Designing a minibinder for a Bacteroidota outer membrane protein

The target is an outer membrane protein beta-barrel domain-containing protein from Bacteroidota.

Target sequence: MRLIFICISLLITTCVHAQDTLPFLEIKPAIGVTWITVKPTVSVMAFHQFTPKFSIASHSMLSFLLFRNFPQEYIKTNYNYALTQKLGIGYSLYGPKGKTRHTILIMGGIKYTAFSETLDNPELEKITTATHRITPDYGLMYDLSLGTKKRTFDARLYFPFYPIRYYPLGTVSNIGYLELGLGFKLNRRR

Starting binder: GTLLEEFVEHLKKAKSPELIRSVVQIYAVFYHEYAYKNGLPKEERKKVEKILKEVGEDPEEFFAGA

A model of the two together, with the target as the first chain:
Amino acid sequence: MRLIFICISLLITTCVHAQDTLPFLEIKPAIGVTWITVKPTVSVMAFHQFTPKFSIASHSMLSFLLFRNFPQEYIKTNYNYALTQKLGIGYSLYGPKGKTRHTILIMGGIKYTAFSETLDNPELEKITTATHRITPDYGLMYDLSLGTKKRTFDARLYFPFYPIRYYPLGTVSNIGYLELGLGFKLNRRR
Amino acid sequence: GTLLEEFVEHLKKAKSPELIRSVVQIYAVFYHEYAYKNGLPKEERKKVEKILKEVGEDPEEFFAGA
């Protein structure tokens, strides 16, 4: 255990010193939850800071229904998930000594939603539905990055500009999400 | 149409408010699929809206995103 901590500490120290230079590429895995229709999420963001102020990002997310907010007595959900891919441009501000990075991004992309339900009850025949939709997904994202220059703790909020309503998904305003994750800097060049 | 007849038949058989709401939710998927593929004529939409109001459901919610 002590040798592993020493090796990790040396690696972190070396990488922190090497990370003082722009540009950098950062891979940001996260987990989270949508609000309104509470759904867990998993995501990865590729984040490229090419000046102190400006960045570009690619954000890929899977969200899925784990529990309905209001259980339907005779409806069994077979699957309910969404895959979202967005691209965006960010503007960054920094806290004292560069330990915090606040980035506002305008993000745009597409969302593929798929779900299937079965009506199952003793009085009626079983009915199974399956449907999918591709919808635009665009909005404002805030990313807060904390920690060392090699590794960060990240918190993200997303606010879509136009909430998409689609009644069969049980969502009137599935409009945003909160993510918590880590950032790992890659491919830094001096 | 045939979809309307099936919807009405299932609503008549549903004896509880919970089952009625479940039938409405299932048929919302069928009507959204139909509208997406073929469009939904205003005459049929009006008939569906009337039926939804009779069972205490909101037509604007039912057709949201259609």

All structures and binding effects here are computed predictions, not laboratory measurements.

Could you tell me whether changing the starting binder, our baseline, from S to L at position 22 and A to S at 28 improves predicted affinity?

Prediction: No, affinity drops sharply. In the baseline, binder helix 2 rests S22 against target I75 and A28 against target Y167. The new design has no reliable pose, so crowding by leucine is only a guess.

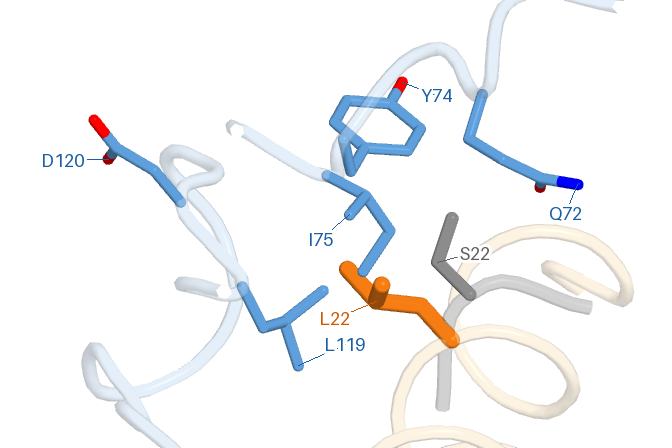
S to L at 22, overlaid on the baseline pose near Y74 and I75, with the old side chain gray, the new orange and target residues blue. Only one of the repeated predictions is pictured each time, with dashes for its possible hydrogen bonds; some don't hold up in repeat predictions, and the text doesn't count them.

Do E to P at position 18, S to P at 22 and F to L at 30 make the binder less effective?

Prediction: Yes, far less effective. Binder E18 grazes target E73 and Y74, and F30 meets target I127 and T129. No dependable pose emerges, possibly because the prolines disrupt helix 2.

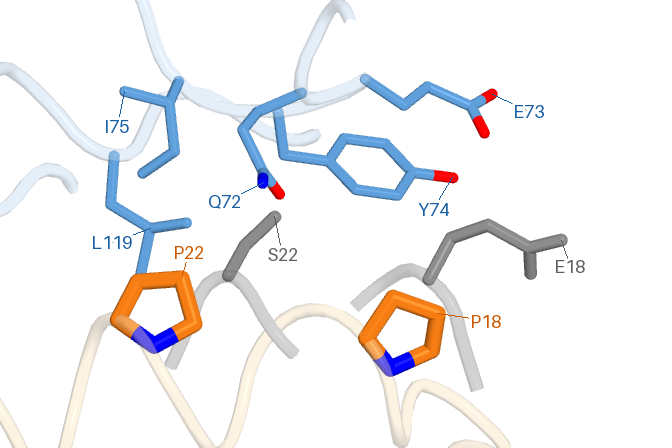
Prolines at 18 and 22, overlaid on the baseline pose near target E73, Y74 and I75.

Quick question: do K to N at position 15, E to H at 18 and H to Q at 32 help binding?

Prediction: No, it binds much worse. Binder K15 normally touches target E123 from a loop, and H32 lies against target Y166 and P168. Their replacements cannot be placed with confidence, leaving the cause open.

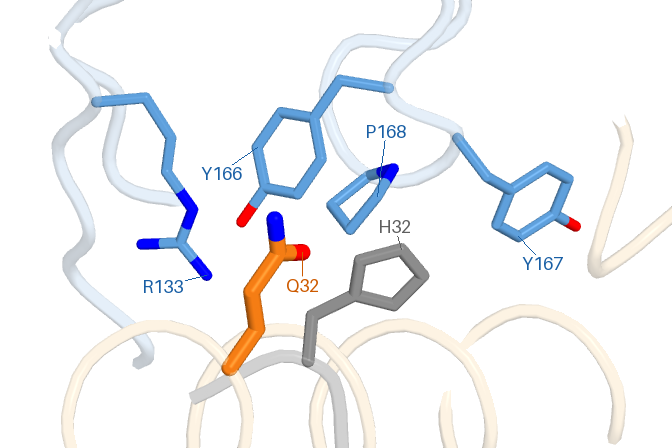
H to Q at 32, overlaid on the baseline pose near target Y166 and P168.

Good or bad for binding: L to H at position 19, V to I at 29 and A to M at 64?

Prediction: Bad. Binder H19 hydrogen-bonds to target E123 but gives up leucine's contacts with Y74 and N121. I29 trades target F115 and T131 for E117 and L169, while M64 reaches Y166. Lost hydrophobic packing may outweigh the gains.

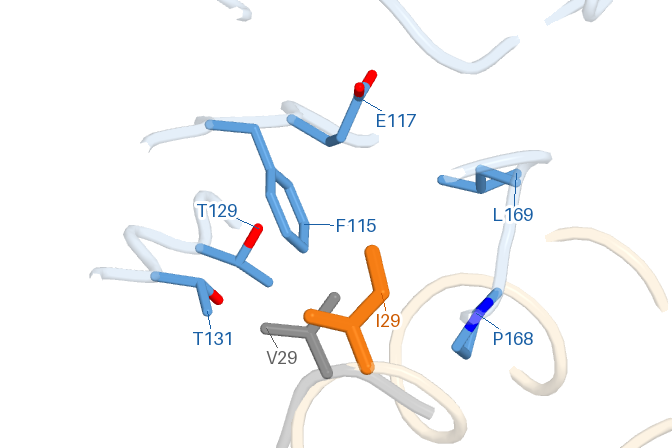
V to I at 29 among target F115, E117, T129 and T131.

True or false: with H to N at position 10 and A to S at 28, predicted binding falls below the baseline's.

Prediction: False; it binds better, and this design becomes the baseline. In helix 1, N10 only brushes target L124 and I127, where histidine packed. S28 keeps the contact with target Y167, and binder G65 gains a backbone hydrogen bond to target R165. Neither replacement earns sole credit, but S28's presence suggests that L22 caused the first design's trouble.

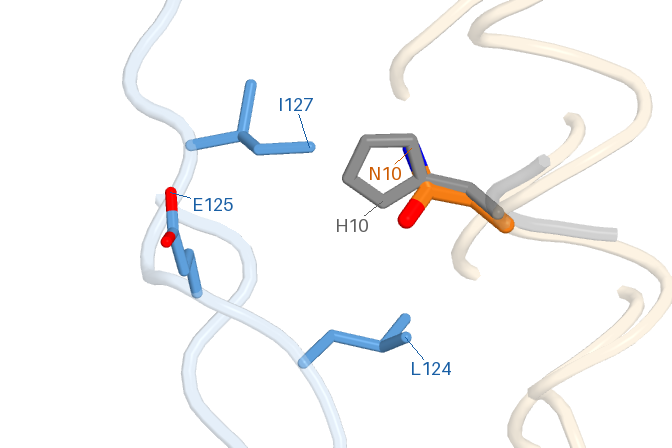
H to N at 10 beside target L124 and I127.

Is binding impaired by F to L at position 30, Y to K at 34 and E to Q at 57?

Prediction: Not at all; it is enhanced, and all three enter the baseline. Binder L30 keeps target T129 but leaves I127, neither K34 nor Q57 steadily touches the target, and G65's new bond disappears. The contacts do not explain the gain.

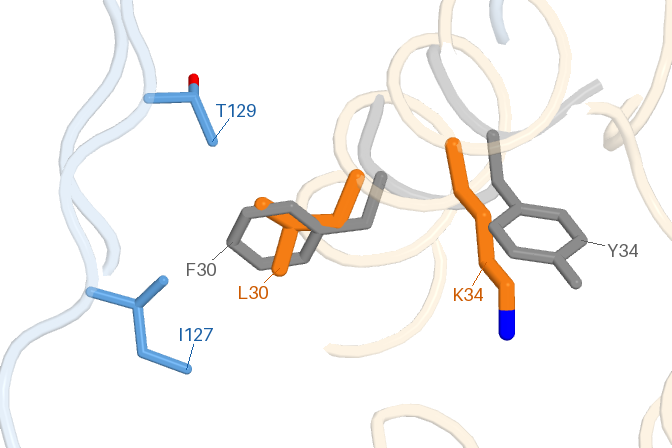
F to L at 30 and Y to K at 34, with target I127 and T129.

Would you tell me whether N to F at position 10, S to W at 22 and V to Q at 23 improve affinity?

Prediction: No, affinity falls steeply, and the pose is uncertain. Binder S22 sits against target Y74 and I75, where tryptophan may not fit. Q23 would also put a polar group near hydrophobic target L119 and L124.

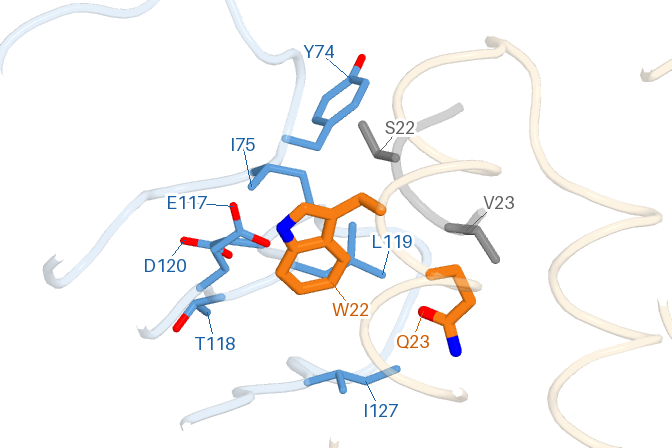
S to W at 22 and V to Q at 23, overlaid on the baseline pose near target Y74, I75 and L119.

Do S to A at position 28, Y to K at 36 and A to Q at 64 render the binder less effective?

Prediction: No; it is about equally effective, so the baseline stands. Binder K36 exchanges packing on target R133 for a hydrogen bond to H132's backbone. Q64 loses a backbone bond to target Y167, and A28 loosens against P168. These effects may cancel.

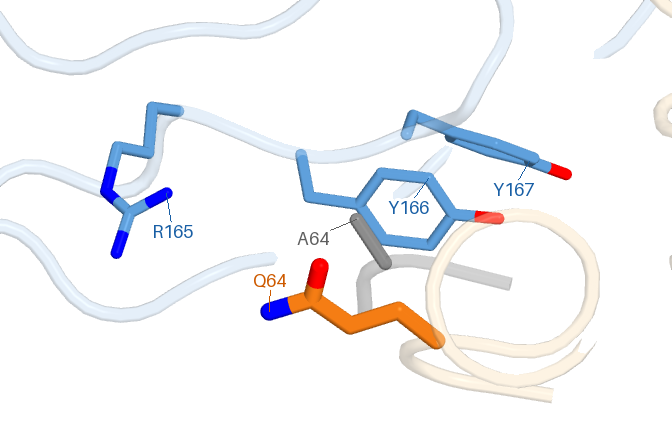
A to Q at 64 near target R165, Y166 and Y167.

Briefly, do S to A at position 28, Y to R at 36 and Q to E at 57 make it bind better?

Prediction: No, binding stays about the same, as does the baseline. Binder R36 also bonds to target H132's backbone, but brings its positive charge close to R133. A28 still meets target P168, and E57 makes no lasting contact.

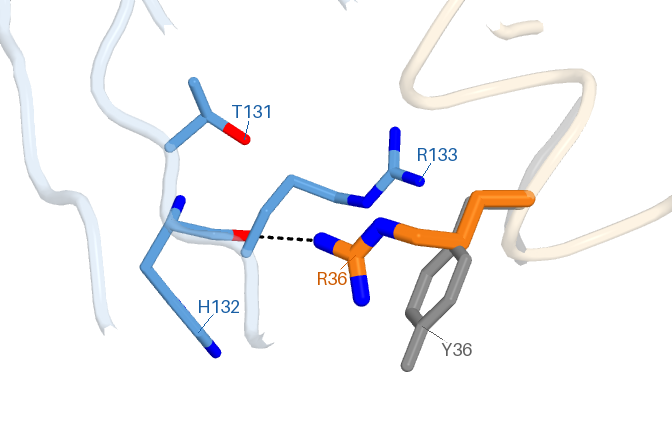
Y to R at 36 beside target H132 and R133.

Good or bad for binding: V to I at position 23, Q to K at 25 and S to Y at 28?

Prediction: Bad. Binder I23 gains target L124, but K25 swaps a hydrogen bond to E117 for contact with I75. Y28 moves from target P168 to G170, and binder H32 and A64 lose backbone bonds. The large ring may unsettle this edge of the interface.

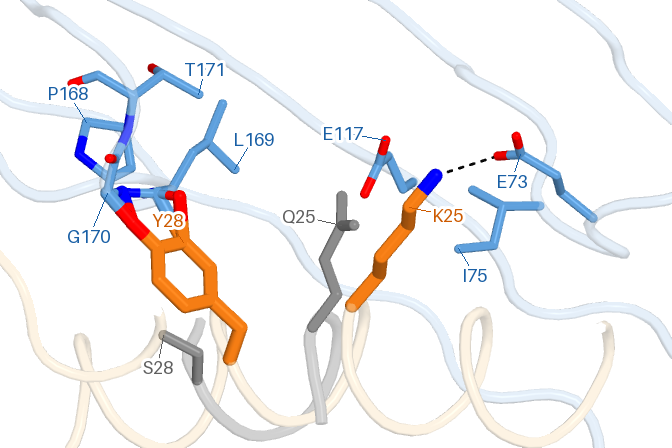
Q to K at 25 and S to Y at 28 near target I75, E117, P168 and G170.

True or false: with S to Y at position 22, Q to L at 25 and A to E at 64, predicted binding is weaker.

Prediction: True, much weaker. Binder Y22 adds contact with target Q72, while I26 loses target I75, hinting at crowding. L25 trades the bond to target E117 for packing on L169, and E64 loses the backbone bond to Y167.

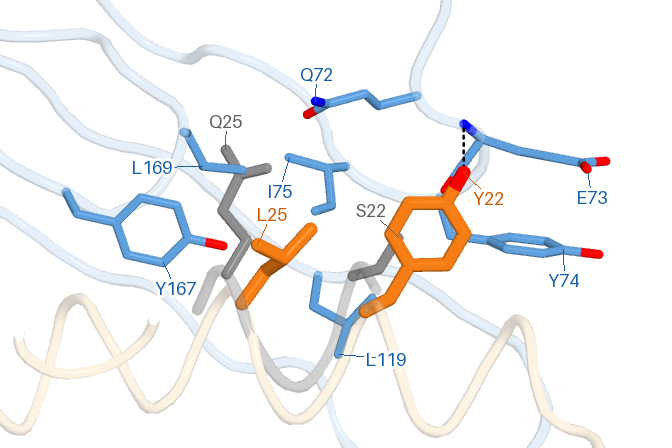
S to Y at 22 and Q to L at 25 near target Q72, Y74, I75 and L169.

Is binding impaired by Q to I at position 25, I to W at 26 and E to I at 61?

Prediction: Yes, severely, with no trustworthy pose. Binder I26 nestles among target I75, E117, L119, I127 and T129, a space probably too tight for tryptophan. Isoleucines also cannot make the side-chain hydrogen bonds of Q25 to target E117 and E61 to L169's backbone.

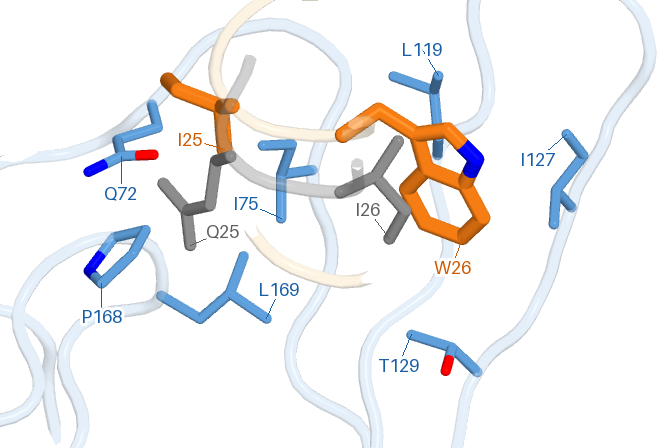
I to W at 26 and Q to I at 25, overlaid on the baseline pose near target I75, L119 and I127.

Could you say whether L to W at position 19 and G to F at 65 improve affinity?

Prediction: No, affinity drops greatly. Binder W19 keeps target Y74, N121 and L124 and adds E123. F65 finds no steady partner, and backbone bonds to target R133 and Y167 vanish. The binder's tail may need glycine's flexibility.

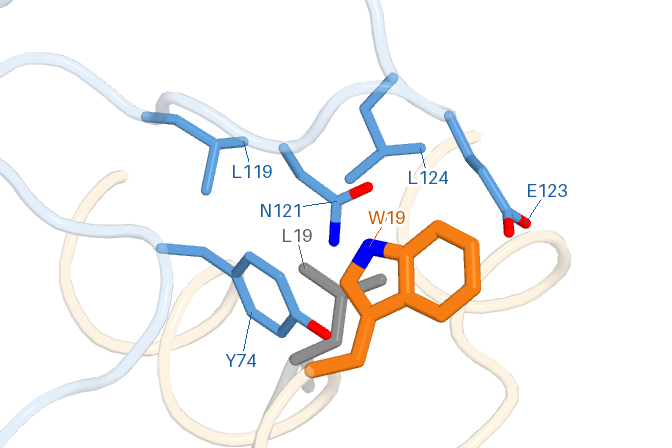
L to W at 19 among target Y74, N121, E123 and L124.

Do S to K at position 22, E to Q at 33 and G to E at 65 leave the binder less effective?

Prediction: Yes, far less. Binder Q33 bonds to target H132's backbone but forfeits glutamate's salt bridge with R133 and hydrogen bond to T131. K22 bonds to target Q72 but leaves Y74, and E65 makes only glancing contacts. Losing the charge pair plausibly contributes.

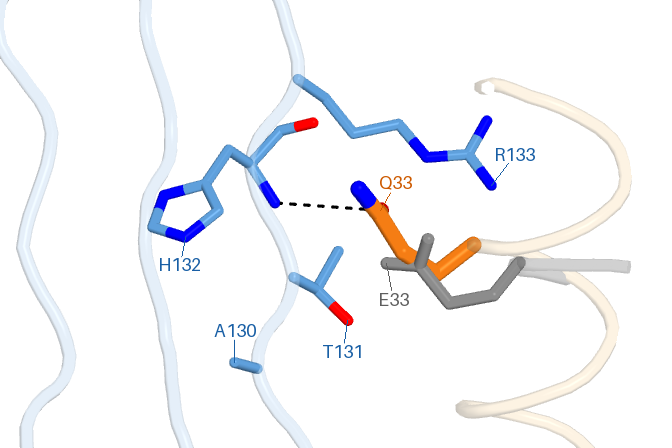
E to Q at 33 beside target T131, H132 and R133.

Quickly, do E to D at position 18, E to Q at 61 and F to D at 62 strengthen binding?

Prediction: No, it binds much worse, and the pose shifts. Binder D18 sits near the like charge of target E73, and Q61 loses P168 and L169. D62 replaces an aromatic ring with a charge, which may destabilize helix 4.

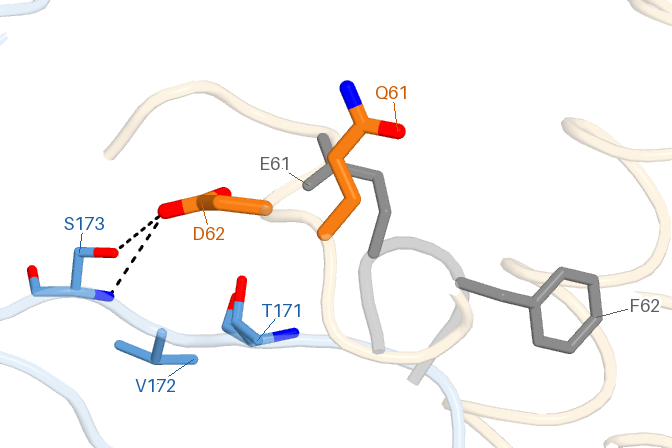
E to Q at 61 and F to D at 62 near target V172 and S173, with the old binder overlaid on the new pose.

Good or bad for binding: Q to L at position 25, Y to W at 31 and Y to K at 36?

Prediction: Good, and this design becomes the baseline. Binder L25 gives up the bond to target E117 to settle among Q72, I75, P168 and L169, a largely nonpolar patch that suits leucine. K36 leaves target R133 and hydrogen-bonds to T131 and H132's backbone, while W31 has no steady target contact. L25 and K36 each appeared earlier without a gain, so their companions seem to matter.

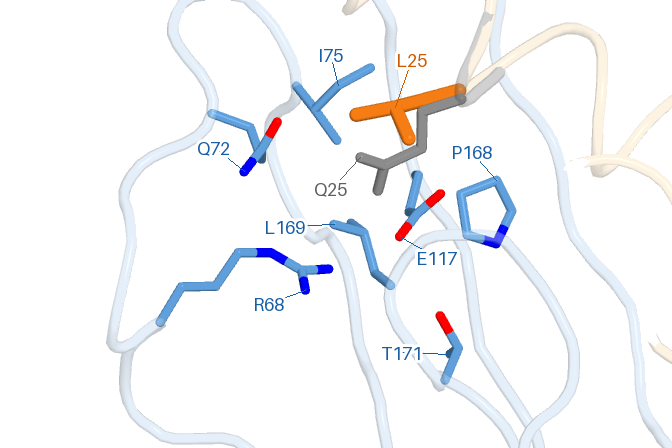
Q to L at 25 among target Q72, I75, P168 and L169.

True or false: with A to Q at position 14, L to G at 25 and V to I at 29, predicted binding declines.

Prediction: True, steeply, and no convincing pose remains. Binder A14 only skims target E123, but glycine removes L25's packing and may weaken the helix. I29 may also crowd valine's place against target F115, T129, T131 and Y167.

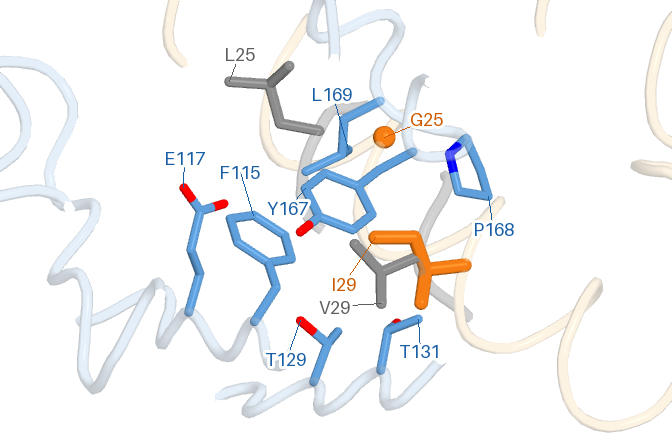
V to I at 29 and L to G at 25, overlaid on the baseline pose near target F115, T129 and P168.

Is binding impaired by E to R at position 61 and G to H at 65?

Prediction: Yes, badly. Binder R61 still touches target P168, but H65 replaces glycine's backbone bond to R133 with packing on R133 and L169. Binder S22 and A64 also lose their bonds to target Y74 and Y167, suggesting a wider disturbance.

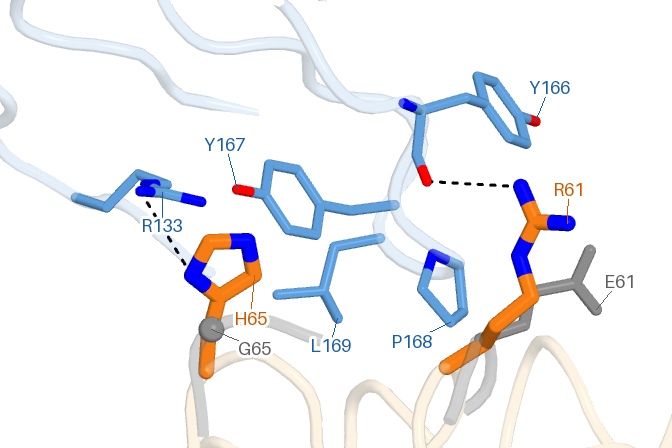
G to H at 65 and E to R at 61 near target R133, P168 and L169.

The best design carries N10, L25, S28, L30, W31, K34, K36 and Q57. It is predicted to bind far better than the starting binder, with a confidently modelled interface.

Final binder: GTLLEEFVENLKKAKSPELIRSVVLIYSVLWHEKAKKNGLPKEERKKVEKILKEVGQDPEEFFAGA

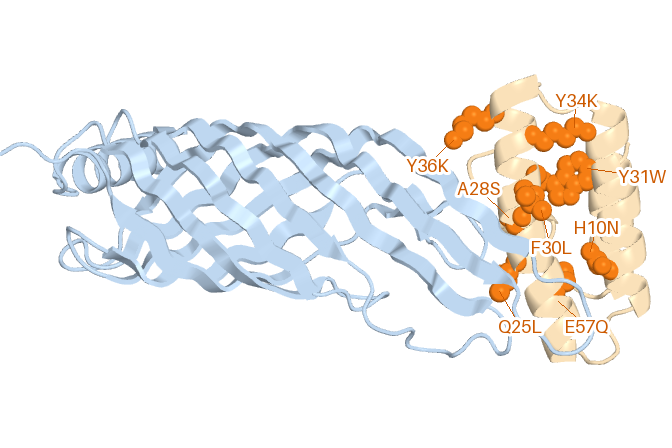
The final complex, with the target pale blue, the binder pale orange and side chains that differ from the start as orange spheres.

The predictions favor an interface carried by binder helix 2, with moderately sized hydrophobic side chains: L19 against target Y74 and L124, L25 against I75, P168 and L169, I26 against L119 and I127, V29 against F115, and L30 against T129. They favor serine at 22, bonding to target Y74's backbone, and a small residue at 28. Farther along, polar E33 and K36 hydrogen-bond to target T131, with K36 also reaching H132. Binder E61 rests on target P168, while the small A64 and G65 make backbone bonds to Y167 and R133.

Since replacements always come in groups, individual preferences remain inferences. With that caution, the predictions argue against prolines in helix 2, larger side chains at 19, 22, 26, 29 or 65, glycine at 25, and losing the glutamates at 18, 33 or 61.